Interviewer: The target is a CRM domain-containing protein from Thermoprotei, with this sequence: MSKKLKELKKYCQQRKPDVRIGKAGISEGILKEIDRRLEEQGIVKVKILKAAFNVEKKDRFQIAKEVAEKLGAVLVEVRGKTFTVYREKRARRKNLKPVRE

The starting design is a 93-residue minibinder: SPEQRRELQRLKRELARGMERLAREFIERLRREGPSREILRAARRAAEARLSYKFNLIEELGLPASHHDYIFMYAAAQIAIQAVREEAERLAQ

Predicted structure:
């Protein structure tokens, strides 16, 4: 295994969650917070609280995919009740906002 | 250099497409053989081996890969692994 790959795995696994999704679910507010952090650092680790599962009635993969899609981000990892999204800082789509479903 | 930059982007796209094919192959195997932790472990090993090879190649060639370039390729592998895991979970329901 390459040294760089070992470093990346450690980095992604050992990060404390940056953001938590709670009883408001996948709200505009939480999406704006994740968007801001993606612009600042390119990568965001999200914890899904129990209340979010109850409100959204979706599993961890569905929640992670929806957040990534809404923010035009790449879903890097889903582990336990956390997921990690990545987005390049540069505008990718001629300054169009992320695709929403 | 611009040439090195173009080569790096080509390698990134090739890796991403390869990861998509890898996921499809392991999903087909899950559907044929049924969900199993062994198939999930094999998919992860295969994805990480391809990723490790590509990272070593980029370093050998001295290509100008940034932190974001490495994260992109890592994400492509994780997307493939997650797709395989999701299918295994779907089949187990």
């Amino acid at each position: 295994m390459s040294k760089k790959l070992k470093e990346l795995k450690k980095y992604c696994q050992q990060r404390k969650p940056d953001v938590r999704i709670g009883k408001a679910g996948i709200s505009e507010g939480i999406l704006k917070e994740i968007d801001r952090r993606l612009e600042e650092q390119g990568i965001v680790k999200v914890k899904i609280l129990k209340a979010a599962f109850n409100v959204e009635k979706k599993d961890r993969f569905q929640i992670a995919k929806e957040v990534a899609e809404k923010l035009g981000a790449v879903l890097v990892e889903v582990r336990g009740k956390t997921f990690t999204v990545y987005r390049e800082k540069r505008a990718r789509r001629k300054n169009l906002k992320p695709v929403r479903e | 250099s611009p040439e090195q930059r173009r080569e790096l982007q080509r390698l990134k796209r090739e890796l991403a497409r390869g990861m998509e094919r890898l996921a499809r192959e392991f999903i087909e195997r899950l559907r044929r053989e049924g969900p199993s932790r062994e198939i999930l472990r094999a998919a992860r090993r295969a994805a990480e081996a391809r990723l490790s090879y590509k990272f070593n190649l980029i370093e050998e060639l001295g290509l100008p890969a940034s932190h974001h370039d490495y994260i992109f390729m890592y994400a492509a592998a994780q997307i493939a692994i997650q797709a395989v895991r999701e299918e295994a979970e779907r089949l187990a329901q």

How does it sit on the target?

Designer: All the structures and outcomes here are computed predictions, and none is an experimental measurement. The binder's second helix lies against the target's N-terminal end, with L51 and F55 on target L5 and E48 paired with target K9. Its third helix crosses the target's strands, touching target V74, V76 and Y86, and reaches a helix carrying target R60 and F61.

Interviewer: Is it true that E48V in the binder would leave binding unaffected?

Designer: Yes, predicted binding is essentially unaffected. Valine gives up the salt bridge to target K9 and only grazes target M1 and L5, which suggests that the charge pair contributes little. The starting design remains the current lead.

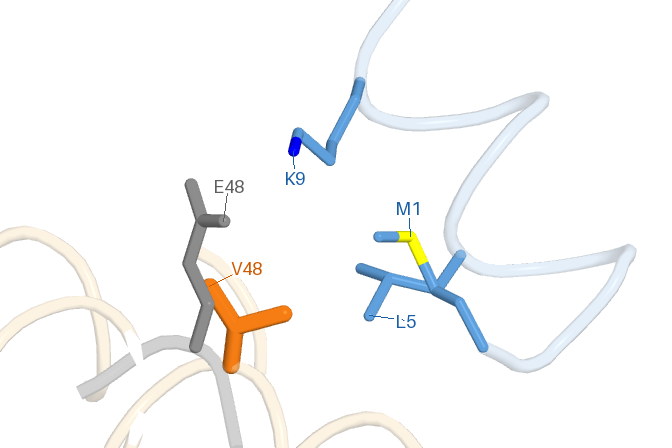
E48V is shown with target M1, L5 and K9, the old side chain in gray, the new one in orange and the target residues in blue. Throughout, dashed lines are the polar contacts of just the one model drawn; the description keeps to bonds found in a majority of the models.

Interviewer: Does E48L favour binding or disfavour it?

Designer: Neither, it seems from the prediction. Leucine is longer than valine, yet it merely brushes target L5 and K9. The salt bridge is gone again, with no substantial hydrophobic contact in its place, and the current lead keeps E48.

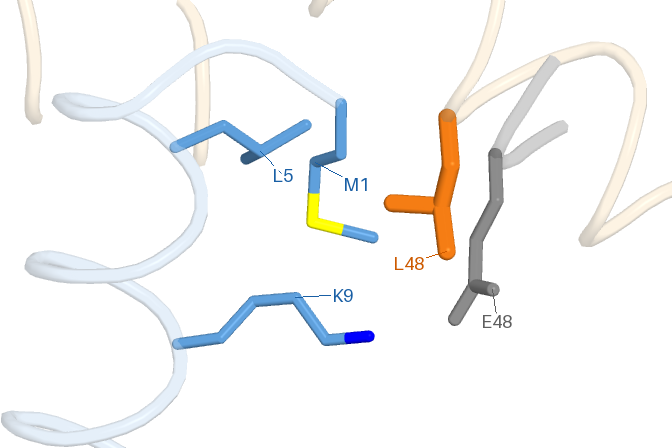
E48L is shown with target M1, L5 and K9.

Interviewer: Is binding diminished in the S52Y variant?

Designer: Yes, it is predicted to be diminished. This serine in the second helix touches target M1 and hydrogen-bonds to the backbone of target S2. Tyrosine rests against target M1, S2 and L5 but loses that bond, and binder H68 loses contact with target Y86. The ring may be too bulky for so close an approach, so serine stays.

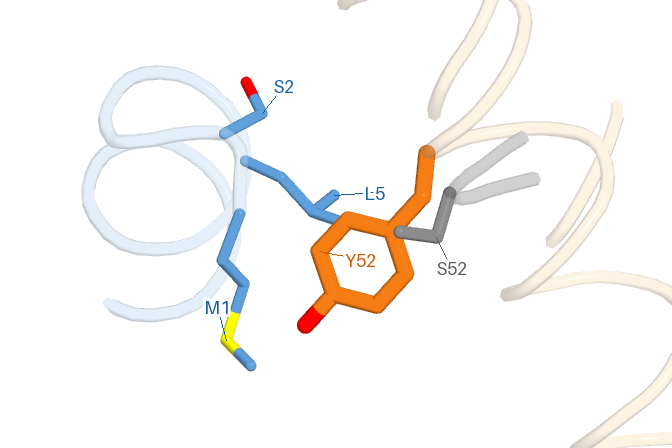
S52Y is shown with target M1, S2 and L5.

Interviewer: Would E86S disrupt binding?

Designer: No, modelled binding looks undisturbed. E86, late in the third helix, lies against target F61, whereas serine makes no lasting contact. That interaction appears dispensable in the starting design, which remains the current lead.

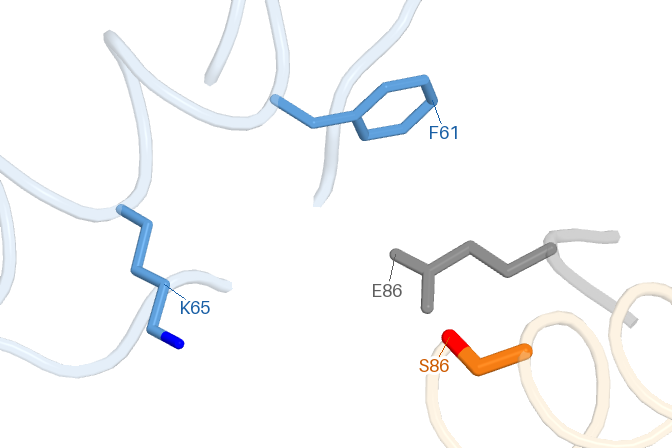
E86S is shown with target F61 and K65.

Interviewer: Can you tell me whether binding gets worse or better with F55D?

Designer: Worse, most likely, going by the prediction. From the second helix, F55 covers target K4, L5 and L8. Aspartate instead meets target M1, S2 and L5 and hydrogen-bonds to target S2, while binder S52 loses its own bond there. New contacts appear elsewhere, including a bond from binder R85 to the backbone of target V78, but they apparently cannot make up for replacing a nonpolar ring with a charge beside two leucines. F55 stays.

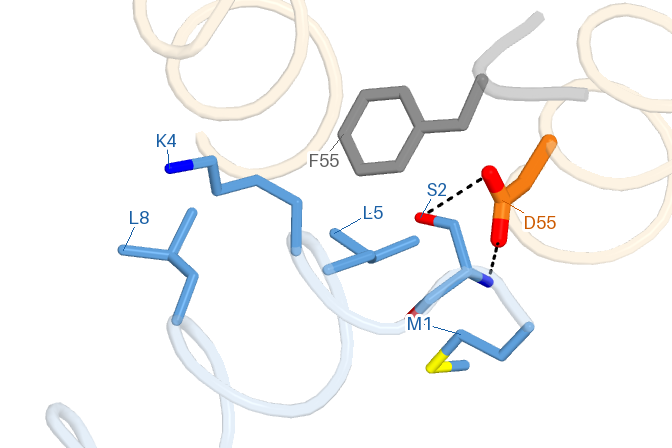
F55D is shown with target M1, S2, K4, L5 and L8.

Interviewer: Is it true that I79N would leave binding unaffected?

Designer: No, binding is predicted to rise. Isoleucine, midway along the third helix, leans on target V74. Asparagine trades that for a hydrogen bond to the backbone of target L75. A strand can offer polar backbone groups even where its side chains are greasy, and satisfying one plausibly explains the gain. This variant becomes the current lead.

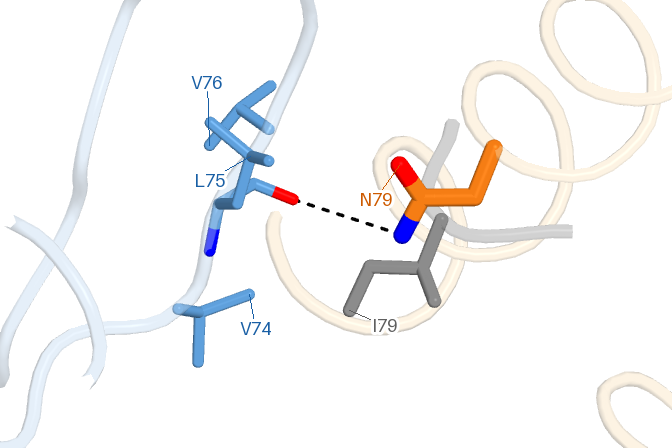
I79N is shown with target V74, L75 and V76.

Interviewer: Does Q78V, next door, favour binding or disfavour it?

Designer: It strongly disfavours predicted binding. In the current lead, Q78 lies against target E77. Valine contacts target V76 instead, binder A75 picks up target V74, and binder E86 leaves target F61. A short, branched residue lacks glutamine's polar reach and suits a helix less well, so it may alter how the helix sits. Q78 is retained.

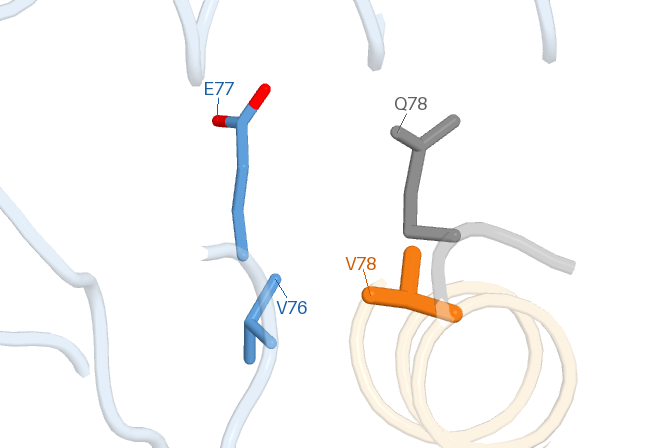
Q78V is shown with target V76 and E77.

Interviewer: Is binding diminished in the H67F variant?

Designer: No, it is predicted to be greatly enhanced. Histidine, early in the third helix, hardly reaches target L8 and Y11. Phenylalanine settles against target Y11 and Y86, and this aromatic patch probably prefers a wholly nonpolar ring. Further along, binder I71 gains target V76, while binder Y74 and Q82 gain target E77, suggesting a closer fit along the helix. H67F joins I79N in the current lead.

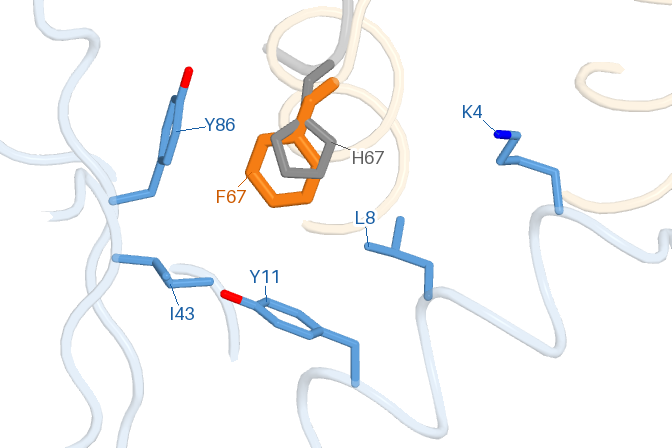
H67F is shown with target K4, L8, Y11, I43 and Y86.

Interviewer: Would R85E disrupt binding?

Designer: No, it enhances computed binding. Arginine, late in the third helix, touches target F61 but brings a positive charge close to target R60. Glutamate only skims those two residues, and binder E89 gains contact with target F61. With no new salt bridge, relief of repulsion is the likeliest explanation. R85E is carried forward with I79N and H67F.

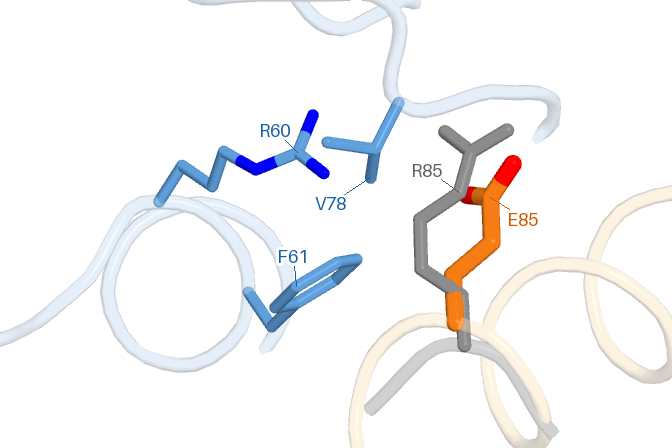
R85E is shown with target R60, F61 and V78.

Interviewer: Does binding get worse or better with F55K?

Designer: Far worse, according to the prediction. Of the ring's partners, target K4, L5 and L8, lysine keeps only L5. Binder S52 and N56 lose their interactions with target S2, and binder F67 comes off target Y86. As with aspartate, a charge seems ill suited to this hydrophobic patch, and the target's nearby lysines may add repulsion. The current lead keeps F55.

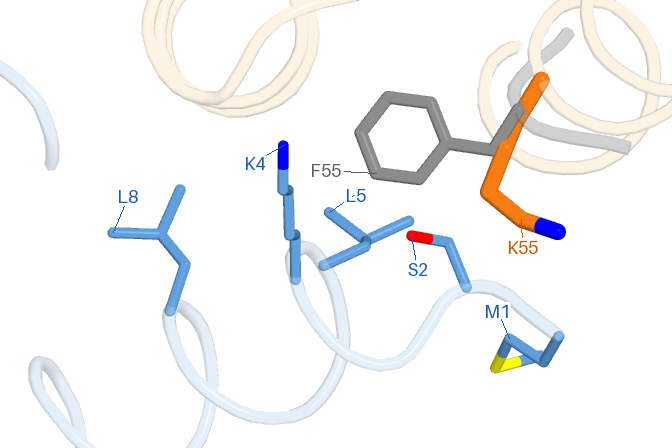
F55K is shown with target M1, S2, K4, L5 and L8.

Interviewer: Is it true that Y70F would leave binding unaffected?

Designer: Yes, it is expected to be essentially unaffected. Either ring at this third-helix position rests on target K4, so the hydroxyl appears to add little. The current lead is unchanged.

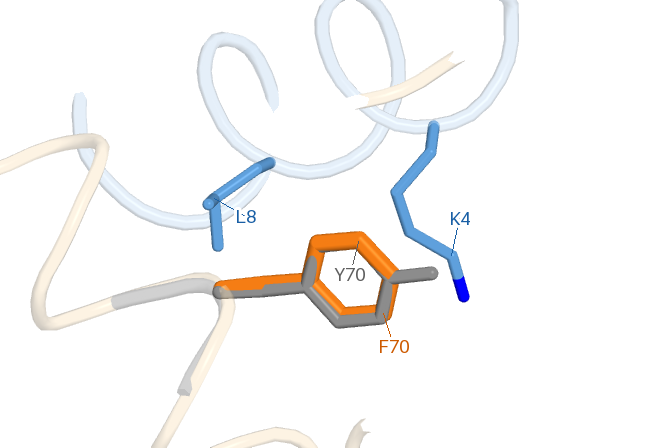
Y70F is shown with target K4 and L8.

Interviewer: Does E86D favour binding or disfavour it?

Designer: It disfavours modelled binding by a wide margin. In the current lead, E86 touches target F61 and forms a salt bridge with target K65, though it sits near the like charge of target D59. Aspartate keeps only the bridge. Far away, binder F67 loses target Y86, binder F67 and I71 pick up target I43, and the hydrogen bonds from binder H68 to target Y86 and binder Y74 to target Q13 disappear.

Serine is tolerated here in the starting design, so losing target F61 is unlikely to be the whole explanation. The shorter acid may pull the binder out of position to hold its bridge. E86 stays.

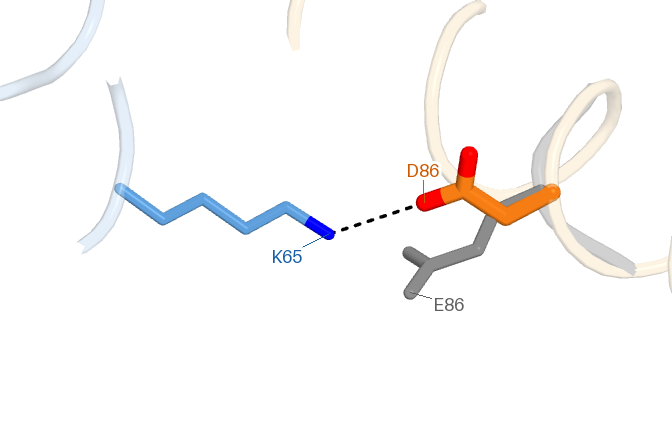
E86D is shown with target K65, with the old binder laid onto the new pose.

Interviewer: Is binding diminished in the H68R variant?

Designer: No, predicted binding is undiminished. Early in the third helix, both residues lie against target Y86 and E88. Arginine exchanges a hydrogen bond to the tyrosine for a salt bridge to the glutamate, apparently an even trade. The current lead keeps H68.

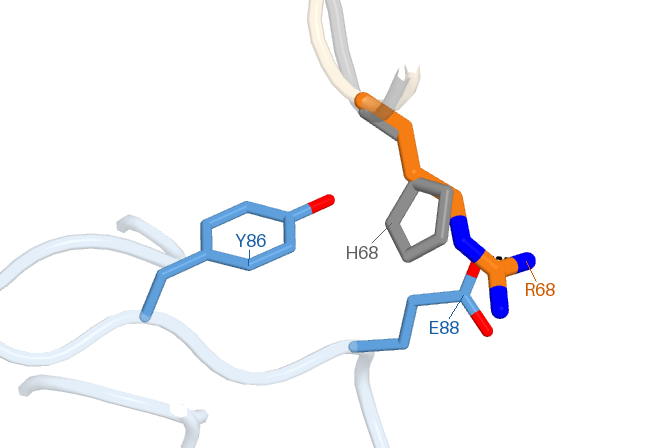
H68R is shown with target Y86 and E88.

Interviewer: Would L51D disrupt binding?

Designer: No, binding looks undisturbed in the prediction. Aspartate maintains the contact that leucine makes with target L5 from the second helix. An acid may be acceptable here because this target helix is rich in lysines. It brings no gain, so L51 stays.

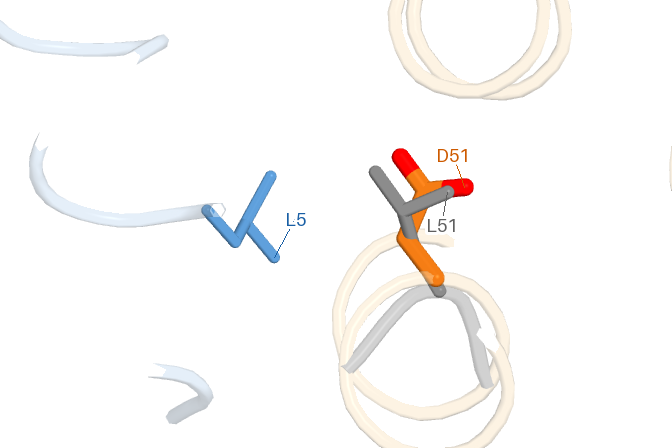
L51D is shown with target L5.

Interviewer: Can you tell me whether binding gets worse or better with L51R?

Designer: Worse, most likely, as modelled. Arginine still touches target L5, but binder E48 loses its bridge to target K9, and binder S52 and N56 lose their hold on target S2. A new hydrogen bond from binder Q78 to target E77 does not compensate. Since aspartate is tolerated, I suspect arginine's bulk or its positive charge near the target's lysines. The current lead stands.

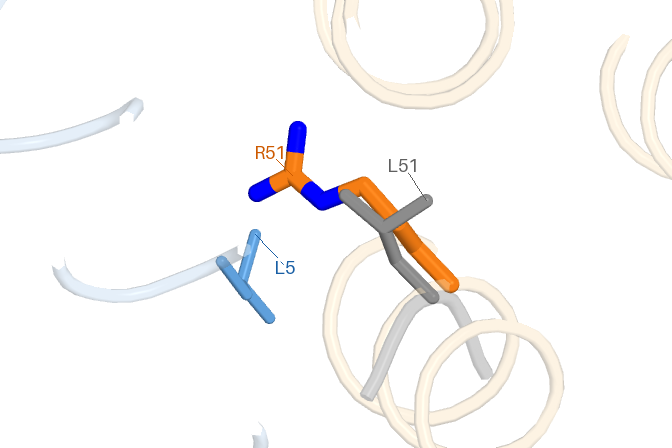
L51R is shown with target L5.

Interviewer: Is it true that E48V, now made in the current lead, would leave binding unaffected?

Designer: Yes, computed binding is essentially the same. Valine again replaces the bridge to target K9 with glancing contacts to target M1 and L5. The bridge seems optional in this background too, and the substitution is not carried forward.

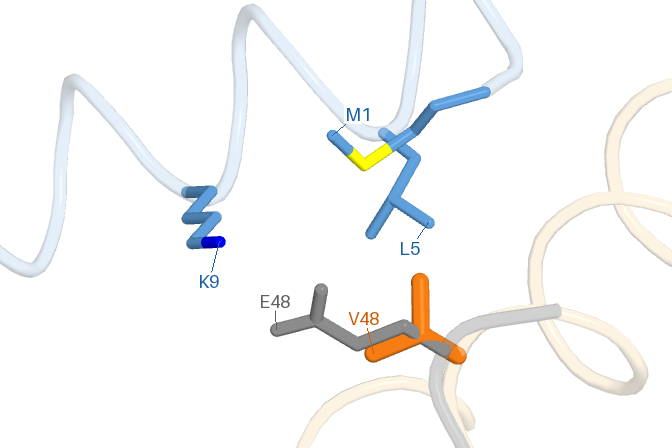
E48V is shown with target M1, L5 and K9.

Interviewer: Does F55M favour binding or disfavour it?

Designer: Neither, the prediction suggests. Methionine keeps target K4 and L5, although both it and binder F67 lose target L8. Set beside aspartate and lysine, this implies that a sizeable nonpolar side chain matters more here than the ring itself. F55 stays.

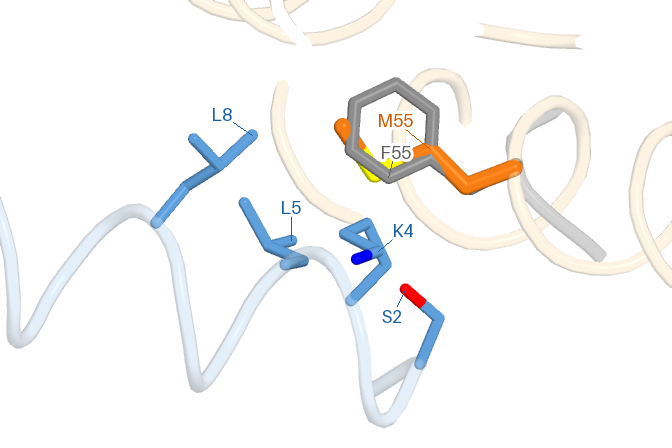
F55M is shown with target S2, K4, L5 and L8.

Interviewer: Which design comes out best overall?

Designer: The one carrying H67F, I79N and R85E, which is predicted to bind far better than the start and has a confidently modelled interface: SPEQRRELQRLKRELARGMERLAREFIERLRREGPSREILRAARRAAEARLSYKFNLIEELGLPASFHDYIFMYAAAQNAIQAVEEEAERLAQ

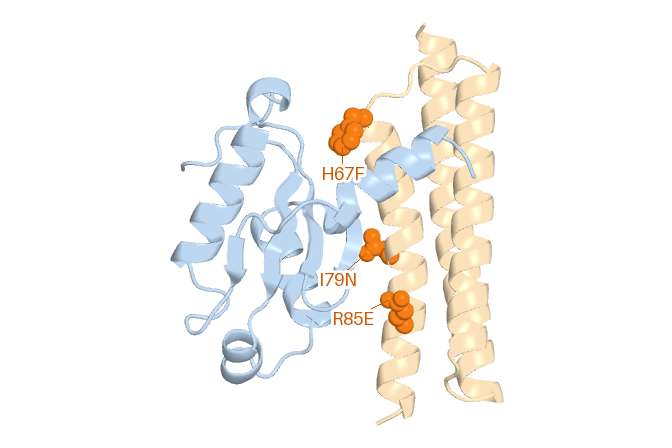
The whole final complex is shown with the target in pale blue, the binder in pale orange and the side chains that differ from the start as orange spheres.

Interviewer: What does this target want from a binder?

Designer: The predictions favour nonpolar side chains over its N-terminal helix and the adjoining strand surface: phenylalanine or methionine at binder position 55, and phenylalanine at 67, which in the final design rests on target L8 and Y86. Binder I71 and Y74 also pack extensively there, though no variant tests them.

Around that core, they favour polar binder residues of suitable length: serine at 52 and asparagine at 79 to bond with the target's backbone, glutamine at 78 beside target E77, and glutamate over arginine at 85 near target R60. Binder positions 48, 68 and 70 accept the substitutions tried.

They argue against either charge at binder position 55, arginine at 51, a bulky ring at 52, valine at 78 and shortening the acid at 86.